# Fitting an antibody Fv to a ferredoxin surface

This site on the ferredoxin from Phormidium ambiguum IAM M-71 posed a problem of mixed chemistry. Acidic side chains and exposed backbone groups lay among leucines, isoleucines and prolines, so a binder had to cover nonpolar surface without leaving buried polar groups short of partners.

Target sequence: MSTKTVLVCQSKACRKLGAAKVLAVFLAHSVPEVTVIGSTCLGQCGNGPMVLIEPEHIWYDRVNPDEVPAVIERHLKNDKPVLTMLYAKFHPKLK

Starting antibody Fv: VH: QVQLQQSGPELVKPGVSVKISCKASGYTFTGQSMYWVKQRPGQGLEWIGWIRPFDGDTKYNEKFKGKATLTADTSSSTASMQLSSLTSEDSAVYFCARMGQLALAYWGQGTSVTVSS VL: DIVLTQSPASLAVSLGQRATISCRASESVYKYGLDLLNWYQQKPGQPPKLLIYRASNLESGIPARFSGSGSRTDFTLTINPVEADDVATYYCQQTASTPLTFGSGTKLEIK

A model of the two together, with the target as the first chain:
Amino acid sequence: MSTKTVLVCQSKACRKLGAAKVLAVFLAHSVPEVTVIGSTCLGQCGNGPMVLIEPEHIWYDRVNPDEVPAVIERHLKNDKPVLTMLYAKFHPKLK
Amino acid sequence: QVQLQQSGPELVKPGVSVKISCKASGYTFTGQSMYWVKQRPGQGLEWIGWIRPFDGDTKYNEKFKGKATLTADTSSSTASMQLSSLTSEDSAVYFCARMGQLALAYWGQGTSVTVSS
Amino acid sequence: DIVLTQSPASLAVSLGQRATISCRASESVYKYGLDLLNWYQQKPGQPPKLLIYRASNLESGIPARFSGSGSRTDFTLTINPVEADDVATYYCQQTASTPLTFGSGTKLEIK
């Protein structure tokens, strides 16, 4: 059973900003108990590529494919969100 | 194995407060949000709120704002809910639960709260 | 708030027959490309037990005679064939919108 779900926005706006490659990097690096899903619009695509990690409700904005390994190693494997990547609009307490 | 162990039953008088605990084991406590659910006898289930132990952030069902206060103690891997100004409407079984697959996959055994005069 | 209306409220089914439980949402529970509707079984004195997540996915350890279908606003839990162990109350639940909400429940009995 997966304990985390990674939603990678695949809307047109996010794909123009590289979201397809972001999704591909997540899918290429499987993590036990983590499900990765290419999602429809997350409602924030002007700030894409957007990544939402549930059930913690952690949002990352402007995700570059080169940043995905940090999310995998720190957040998904070690339960430590990558604070420098957080979407500030939804995480004002952490920034 | 994921386990959520809740504190024992409470018999209390109206107007006081009670604190229900939920001790988590078998996973990294700070890596998952904890959900709270109320069930009155013979009635359905109501979501109270969640707490994210990583930073203490919370979300409440508006119905329970002012009634329930959610906290988490990362050193003991324990989530707690305080219910204030108790009335007979607060007599229920209260569950803590954790998600998996965007569903409430893991549940505590429940804590019965009985408010009687 | 998304209201989940279950029908029927109670259901009596013979052993070996099919049971069908409906859940209708007042608004679509489709979000992020997913139908965020879950099904739980609850027996007296026990917490709810997850059966089906995201409309149609069978939870690990749940027998294949349980299945879920539907999308958007209309969902169905099917138990086929019904066994004695299935006597319980069944709830649908949505996670598309806060507040999270549950259906009112369907009590299944063996006739």
């Amino acid at each position: 059973m997966s304990t985390k779900t990674v939603l990678v926005c695949q809307s047109k706006a996010c794909r123009k900003l590289g979201a397809a490659k972001v999704l591909a990097v997540f899918l290429a690096h499987s993590v036990p108990e983590v499900t990765v899903i290419g999602s429809t619009c997350l409602g924030q695509c002007g700030n894409g590529p957007m990544v939402l990690i549930e059930p913690e409700h952690i949002w990352y904005d402007r995700v570059n494919p080169d940043e995905v390994p940090a999310v995998i190693e720190r957040h998904l494997k070690n339960d430590k969100p990558v604070l420098t990547m957080l979407y500030a609009k939804f995480h004002p307490k952490l920034k | 194995q994921v386990q959520l162990q809740q504190s024992g039953p409470e018999l209390v008088k109206p107007g006081v407060s009670v604190k229900i605990s939920c001790k988590a084991s078998g996973y990294t406590f700070t890596g998952q949000s904890m959900y709270w659910v109320k069930q009155r006898p013979g009635q359905g289930l109501e979501w109270i709120g969640w707490i994210r132990p990583f930073d203490g952030d919370t979300k409440y069902n508006e119905k329970f704002k002012g009634k329930a206060t959610l906290t988490a103690d990362t050193s003991s891997s324990t989530a707690s809910m305080q219910l204030s100004s108790l009335t007979s409407e607060d007599s229920a079984v209260y569950f803590c639960a954790r998600m998996g697959q965007l569903a409430l996959a893991y549940w505590g055994q429940g804590t019965s709260v009985t408010v009687s005069s | 708030d998304i209201v989940l209306t279950q029908s029927p409220a109670s259901l009596a089914v013979s052993l070996g027959q099919r049971a069908t439980i409906s859940c209708r949402a007042s608004e679509s529970v489709y979000k992020y490309g997913l139908d965020l509707l879950n099904w739980y079984q609850q027996k007296p004195g026990q917490p709810p037990k997850l059966l089906i997540y995201r409309a149609s996915n069978l939870e690990s350890g749940i027998p294949a005679r349980f299945s879920g279908s539907g999308s958007r606003t209309d969902f169905t839990l099917t138990i086929n064939p019904v066994e004695a162990d299935d006597v319980a109350t069944y709830y649908c639940q949505q996670t598309a919108s806060t507040p999270l909400t549950f259906g009112s429940g369907t009590k299944l009995e063996i006739k």

All structures and effects here came from a structure prediction model, and real binding may differ. Each round made substitutions in the parent sequence, the best design up to that point. Antibody residues are marked VH or VL, and numbering is sequential along each chain.

## CDR-H3 and the target's N-terminus

Round 1 made the substitution VH Q101N. The glutamine had rested against target S2 and hydrogen-bonded to target T35. The variant was predicted to bind better and became the parent sequence. VH N101 gave up the T35 bond and formed a backbone-to-backbone hydrogen bond with target S2, suggesting that the shorter amide let the main chains pair.

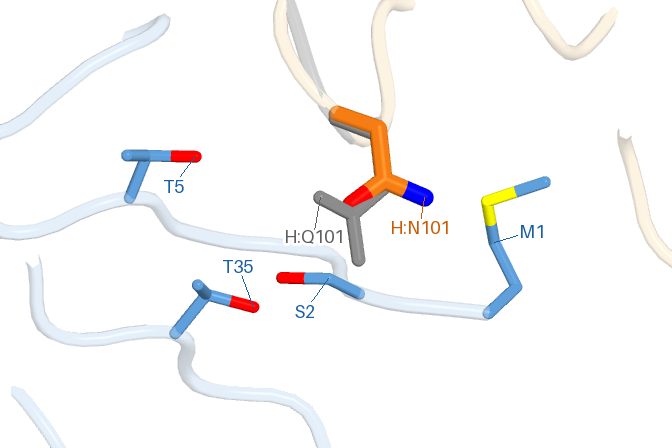
VH Q101N is shown with the old side chain in gray, the new one in orange, and target M1, S2, T5 and T35 in blue. Throughout, dashed lines are the polar contacts of just the one model drawn; the text counts only contacts that most of the models share.

## The heavy-chain loops and CDR-L1

Round 2 combined VH G31W, F54Y and D55V. The glycine backbone had hydrogen-bonded to target K4, the phenylalanine had covered target P81, L83 and L94, and the aspartate had also touched L94. The result was a large predicted loss, and the model could not place the antibody reliably. Crowding by tryptophan was one possible cause.

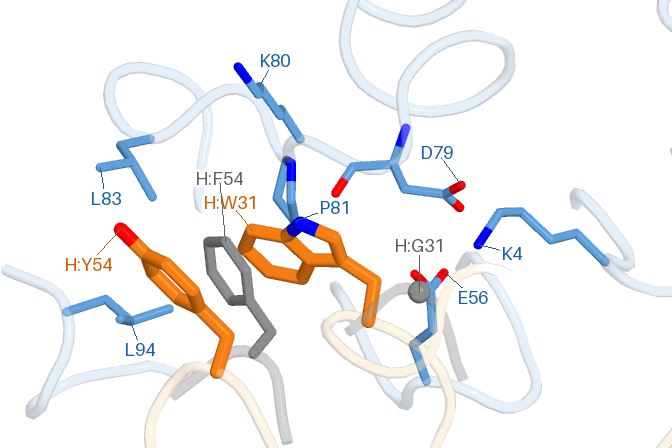
VH G31W and F54Y are overlaid on the parent's pose near target K4, P81, L83 and L94.

In round 3, VH G31R came with VH S33V and R52T. Beside the glycine's bond to target K4, the serine had grazed target P55, E56 and H57, while the arginine had hydrogen-bonded to the E56 and H57 backbone and lain against target I58. This variant was predicted to bind far worse. No dependable arrangement emerged, perhaps because threonine could not reach the arginine's partners.

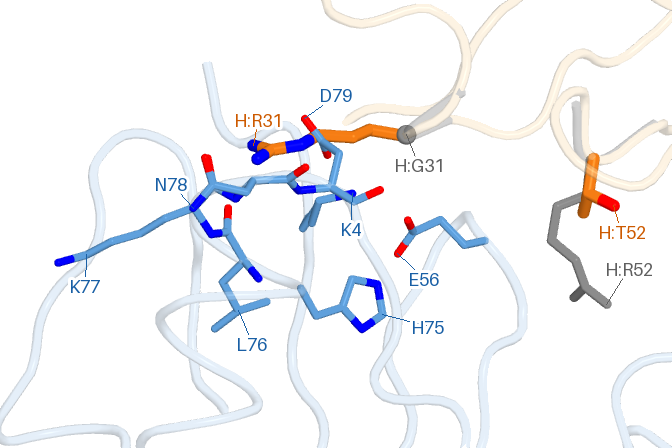
VH G31R and R52T are overlaid on the parent's pose beside target K4, E56 and D79.

Round 4 introduced VH Y35S, G100D and A105G. The tyrosine had hydrogen-bonded to target H57, the glycine had brushed target M1 and S2, and the alanine had skimmed M1. The predicted effect was strongly negative, and the binding mode became uncertain. Serine was probably too short to reach H57, although the added charge could also have mattered.

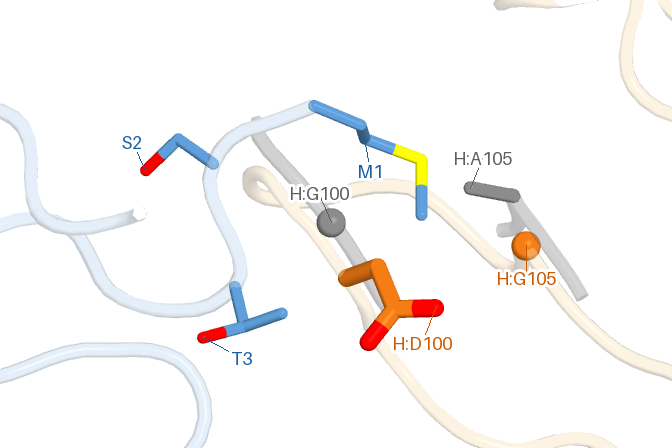
VH G100D and A105G appear with target M1, S2 and T3.

Round 5 paired VH G31L with VL Y32F. The glycine had bonded to target K4; the tyrosine had lain against target L7, L42 and L52, its backbone paired with that of target T40. The pair underperformed in silico. VH L31 reached target E56, D79 and P81, and VL F32 kept L7, L42 and T40 but not L52. Elsewhere, VH W50 lost its hydrogen bond to target H57, and VH R52 lost its bond to target E56 and its packing against I58. These losses may have outweighed the leucine's new contacts.

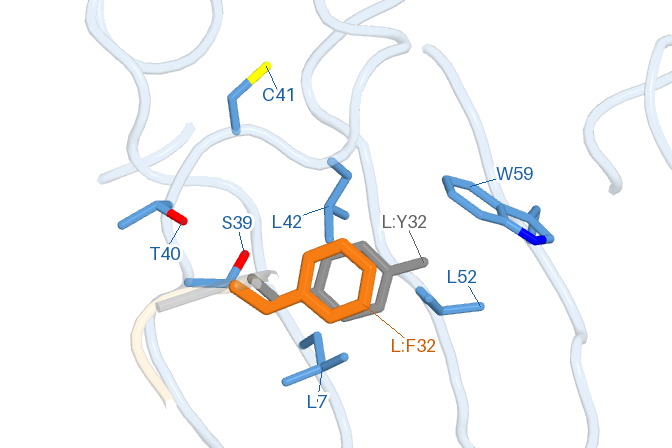
VL Y32F is drawn among target L7, T40, L42 and L52.

Round 6 made VH D55N, M99F and G100S. The aspartate had touched target L94, the methionine had covered target P55, and the glycine had brushed target M1 and S2. Together they were predicted to destabilize the complex severely. With no trustworthy structure to inspect, a poor fit of the rigid ring against P55 remained a guess.

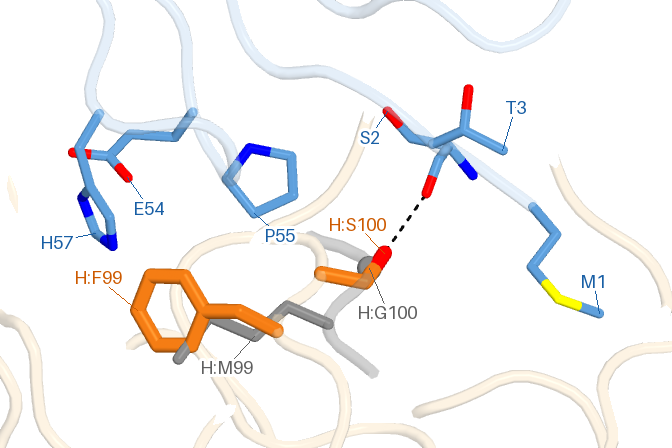
VH M99F and G100S are shown near target S2, E54, P55 and H57.

Round 7 joined VH Q32E and F54Y to VL R54W. The glutamine had contacted target T3 and P55 and hydrogen-bonded to the T3 backbone. The phenylalanine had covered target P81, L83 and L94, while the arginine had scarcely reached target I37. A large predicted loss followed, leaving the new contacts unresolved. Glutamate cannot donate a hydrogen bond as glutamine can, and nearby target E56 may have repelled it.

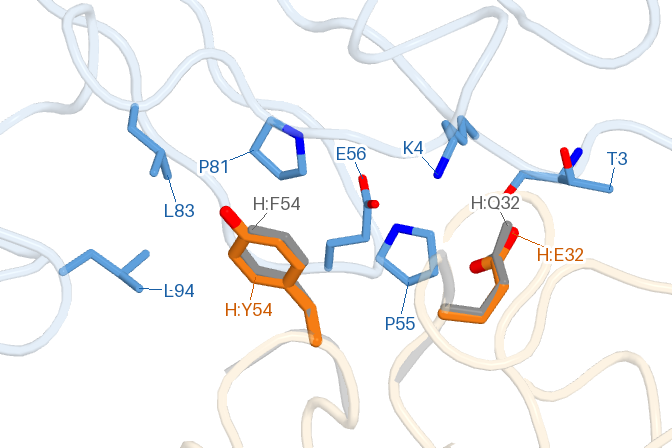
VH Q32E and F54Y are superimposed on the parent's pose with target T3, P55, P81 and L94.

Round 8 tried VH F54L and D55H with VL G33R. The VH residues had shared target L94, with phenylalanine also covering P81 and L83, and the glycine backbone had bonded to target T40. The variant underperformed by a wide margin in silico and had no reliable placement. Either lost aromatic surface or added bulk beside T40 could have contributed.

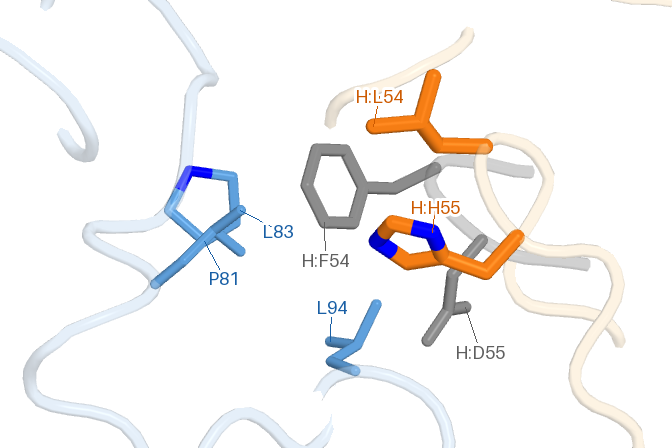
VH F54L and D55H are overlaid on the parent's pose against target P81, L83 and L94.

## The leucine patch and the strand around target H57

Round 9 examined VL Y32F alone, removing the hydroxyl from the ring that lay on target L7, L42 and L52. Predicted binding was essentially unchanged, and the parent sequence was kept. Phenylalanine preserved that packing and the backbone bond to target T40. The hydroxyl therefore seemed dispensable, which pointed to VH G31L, alone or in combination, as the difficulty in round 5.

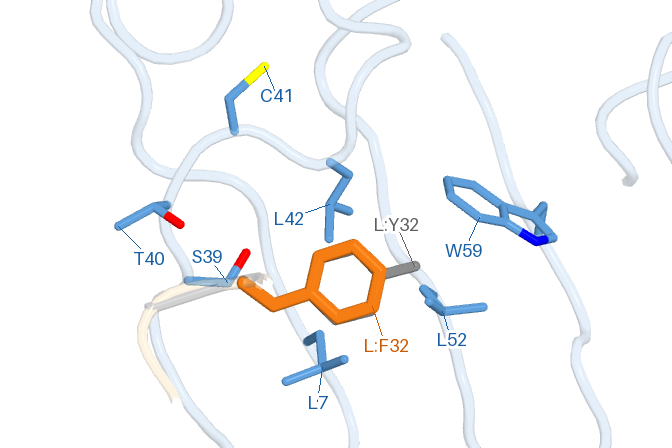
VL Y32F appears beside target L7, T40, L42 and L52.

Round 10 made VH R52H, replacing the arginine that bonded to the backbone of target E56 and H57 and leaned on I58. This single substitution was predicted to bind far worse, and the model found no convincing complex. Histidine probably lacked the reach and hydrogen-bond donors that suited arginine to this stretch of backbone.

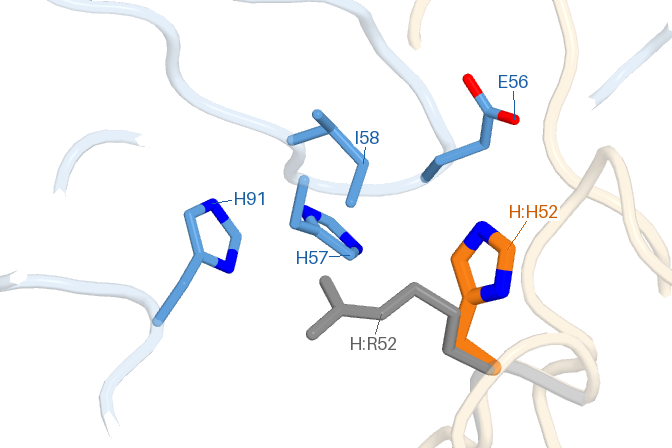
VH R52H is overlaid on the parent's pose with target E56, H57, I58 and H91.

In round 11, VH Y35G and D57W replaced a hydrogen-bond partner of target H57 and a salt-bridge partner of target K93, respectively. The predicted loss was large, and the interface could not be defined. As in round 4, removing the tyrosine may have left a gap beside H57, though neither round isolated that substitution.

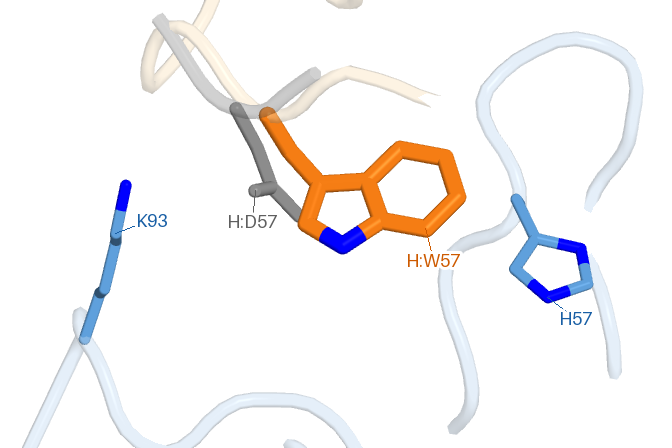
VH D57W is shown with target H57 and K93.

Round 12 combined VH W50Q, N101E and L102N. The tryptophan had packed against and hydrogen-bonded to target H57, the asparagine had paired with the target S2 backbone, and the leucine had contacted target T5 and E54. The set was predicted to destabilize the complex greatly. Its geometry was uncertain, but exchanging large nonpolar surfaces for amides plausibly cost packing.

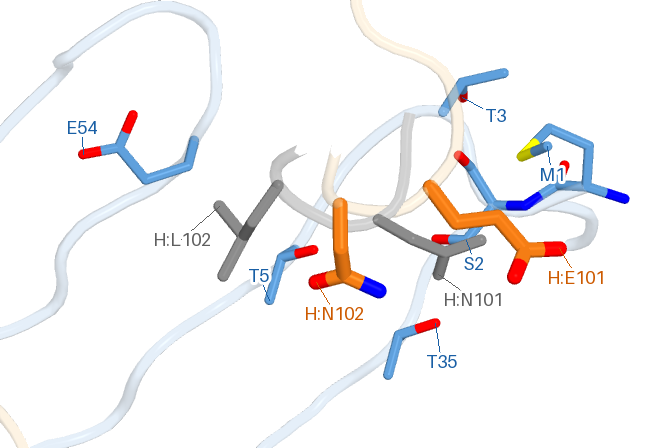
VH N101E and L102N are superimposed on the parent's pose near target S2, T5 and E54.

Round 13 paired VH F54Y with VL Y32K. The old rings had covered target P81, L83 and L94, and target L7, L42 and L52, respectively. The predicted effect was about neutral, so the parent sequence stayed. VL K32 left L7 but kept L42, L52 and the target T40 backbone bond, and added a salt bridge to target E54. VH Y54 lost L83, and the salt bridge from VH D57 to target K93 disappeared. Lysine's long hydrocarbon stem apparently stood in for part of the ring, and gains may have offset losses.

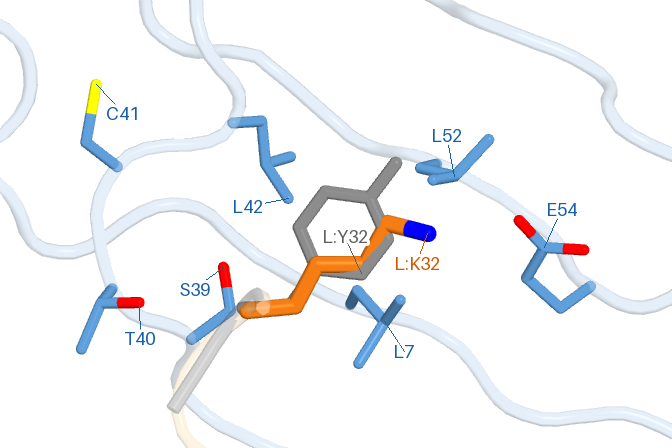
VL Y32K is drawn with target L7, T40, L42, L52 and E54.

## CDR-H3, CDR-H1 and CDR-L1

Round 14 introduced VH M99I, L102R and Y106D. The methionine had touched target P55, the leucine target T5 and E54, and the tyrosine target M1. The predicted effect was strongly negative, with no credible binding mode. Placing charges where uncharged side chains had packed may have cost more than any attraction to E54 could repay.

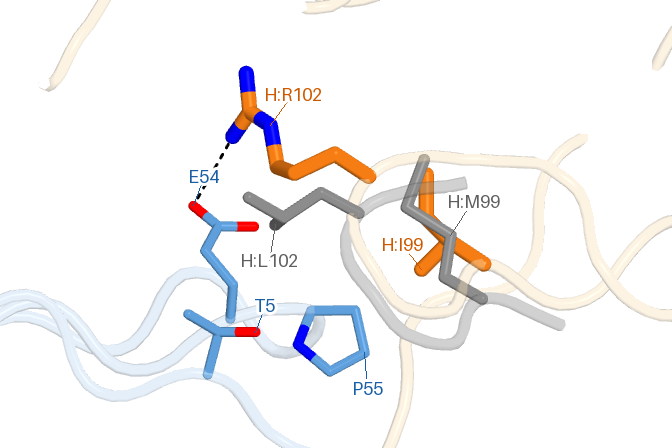
VH L102R and M99I appear beside target T5, E54 and P55.

Round 15 made VH Q32L and G100A. The glutamine had contacted target T3 and P55 and bonded to the T3 backbone, while the glycine had brushed target M1 and S2. The pair outperformed the parent sequence in silico and replaced it. VH L32 kept the packing without the hydrogen bond, VH A100 only grazed target S2 and T3, and VH D57 lost its salt bridge to target K93. These contacts did not explain the gain; easier burial of leucine or a stiffer loop might have helped.

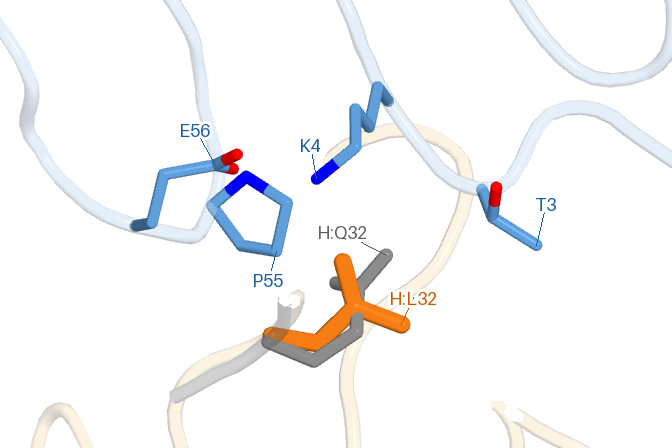
VH Q32L is shown among target T3, K4, P55 and E56.

Round 16 tested VH N101D, where asparagine had rested on target S2 and paired with its backbone. A large predicted loss resulted, and the antibody's position became unreliable. Since the two side chains are nearly the same size, the likely cause was the negative charge or the missing amide donor, consistent with the glutamate variant in round 12.

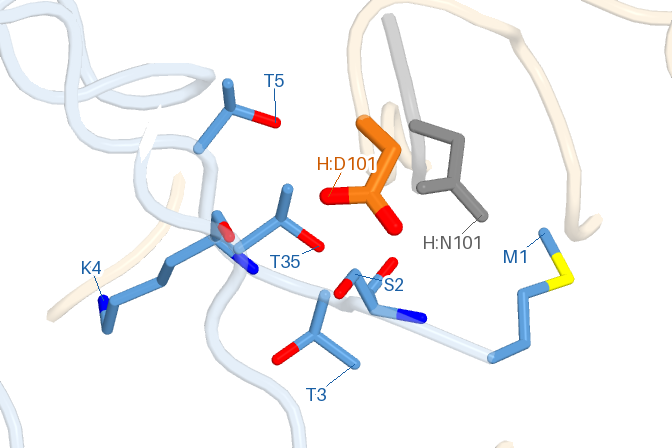
VH N101D is overlaid on the parent's pose near target M1, S2, T3 and T35.

Round 17 made VL Y32L, at the tyrosine that spanned target L7, L42 and L52 and bonded to the target T40 backbone. The variant was predicted to bind far worse. Leucine retained only L42, and a new contact between VH Y106 and target M1 did not compensate. Given the tolerance of phenylalanine and lysine, reach seemed to matter more than hydrophobicity alone.

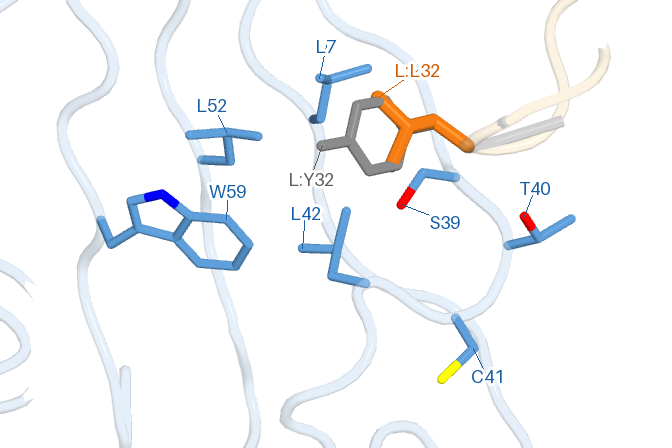
VL Y32L appears with target L7, T40, L42 and L52.

Round 18 combined VH G31L, S33A and A100S. The glycine had bonded to target K4 and the serine to the target P55 backbone, while the alanine had grazed target S2 and T3. This brought a predicted gain, and all three were carried forward. VH L31 packed against target E56, D79 and P81, VH A33 paired its backbone with that of P55, and VH S100 stayed peripheral. VH L32 gained contact with target K4, while VH R52 stopped packing on E56 but kept its hydrogen bonds. Their survival may explain the contrast with round 5, although no substitution could be credited alone.

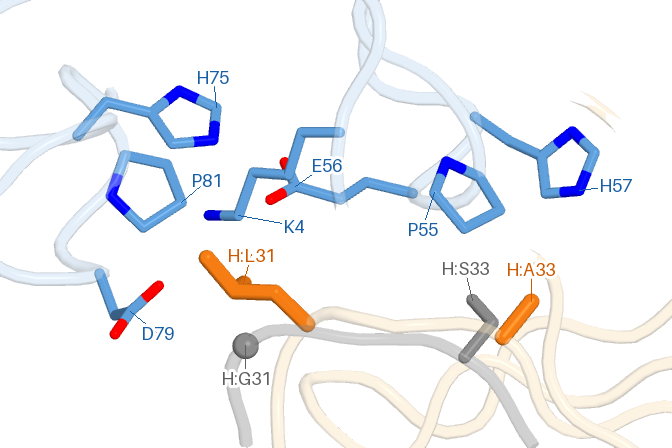
VH G31L and S33A are drawn with target K4, P55, E56, D79 and P81.

## The interface as a whole

The best design carried VH G31L, Q32L, S33A, G100S and Q101N, with VL unchanged. It was predicted to bind far better than the starting Fv, and its interface was modelled with confidence.

Final sequence: VH: QVQLQQSGPELVKPGVSVKISCKASGYTFTLLAMYWVKQRPGQGLEWIGWIRPFDGDTKYNEKFKGKATLTADTSSSTASMQLSSLTSEDSAVYFCARMSNLALAYWGQGTSVTVSS VL: DIVLTQSPASLAVSLGQRATISCRASESVYKYGLDLLNWYQQKPGQPPKLLIYRASNLESGIPARFSGSGSRTDFTLTINPVEADDVATYYCQQTASTPLTFGSGTKLEIK

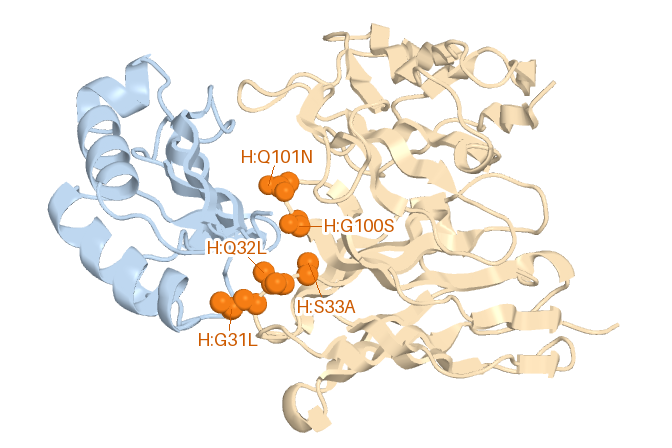
The whole final complex shows the target in pale blue, the antibody in pale orange, and side chains that differ from the start as orange spheres.

The predictions favored a binder that hydrogen-bonded to the target's backbone and surrounded those bonds with nonpolar packing. The clearest preferences were arginine at VH 52 for target E56 and H57, a short neutral amide at VH 101 for target S2, and an aromatic or possibly a long flexible side chain at VL 32 for target L42 and L52. Leucines at VH 31 and 32 were favored alongside small residues at VH 33 and 100.

VH Y35 and W50 at target H57, VH M99 at target P55, VH L102 at target T5 and E54, and an aromatic VH 54 at target P81 and L94 also seemed worth keeping, though they were changed only in combinations. The salt bridge to target K93 appeared dispensable. The predictions argued against histidine at VH 52, an acid at VH 101 and leucine at VL 32, and more tentatively against tryptophan or arginine at VH 31 and new charges elsewhere in CDR-H3.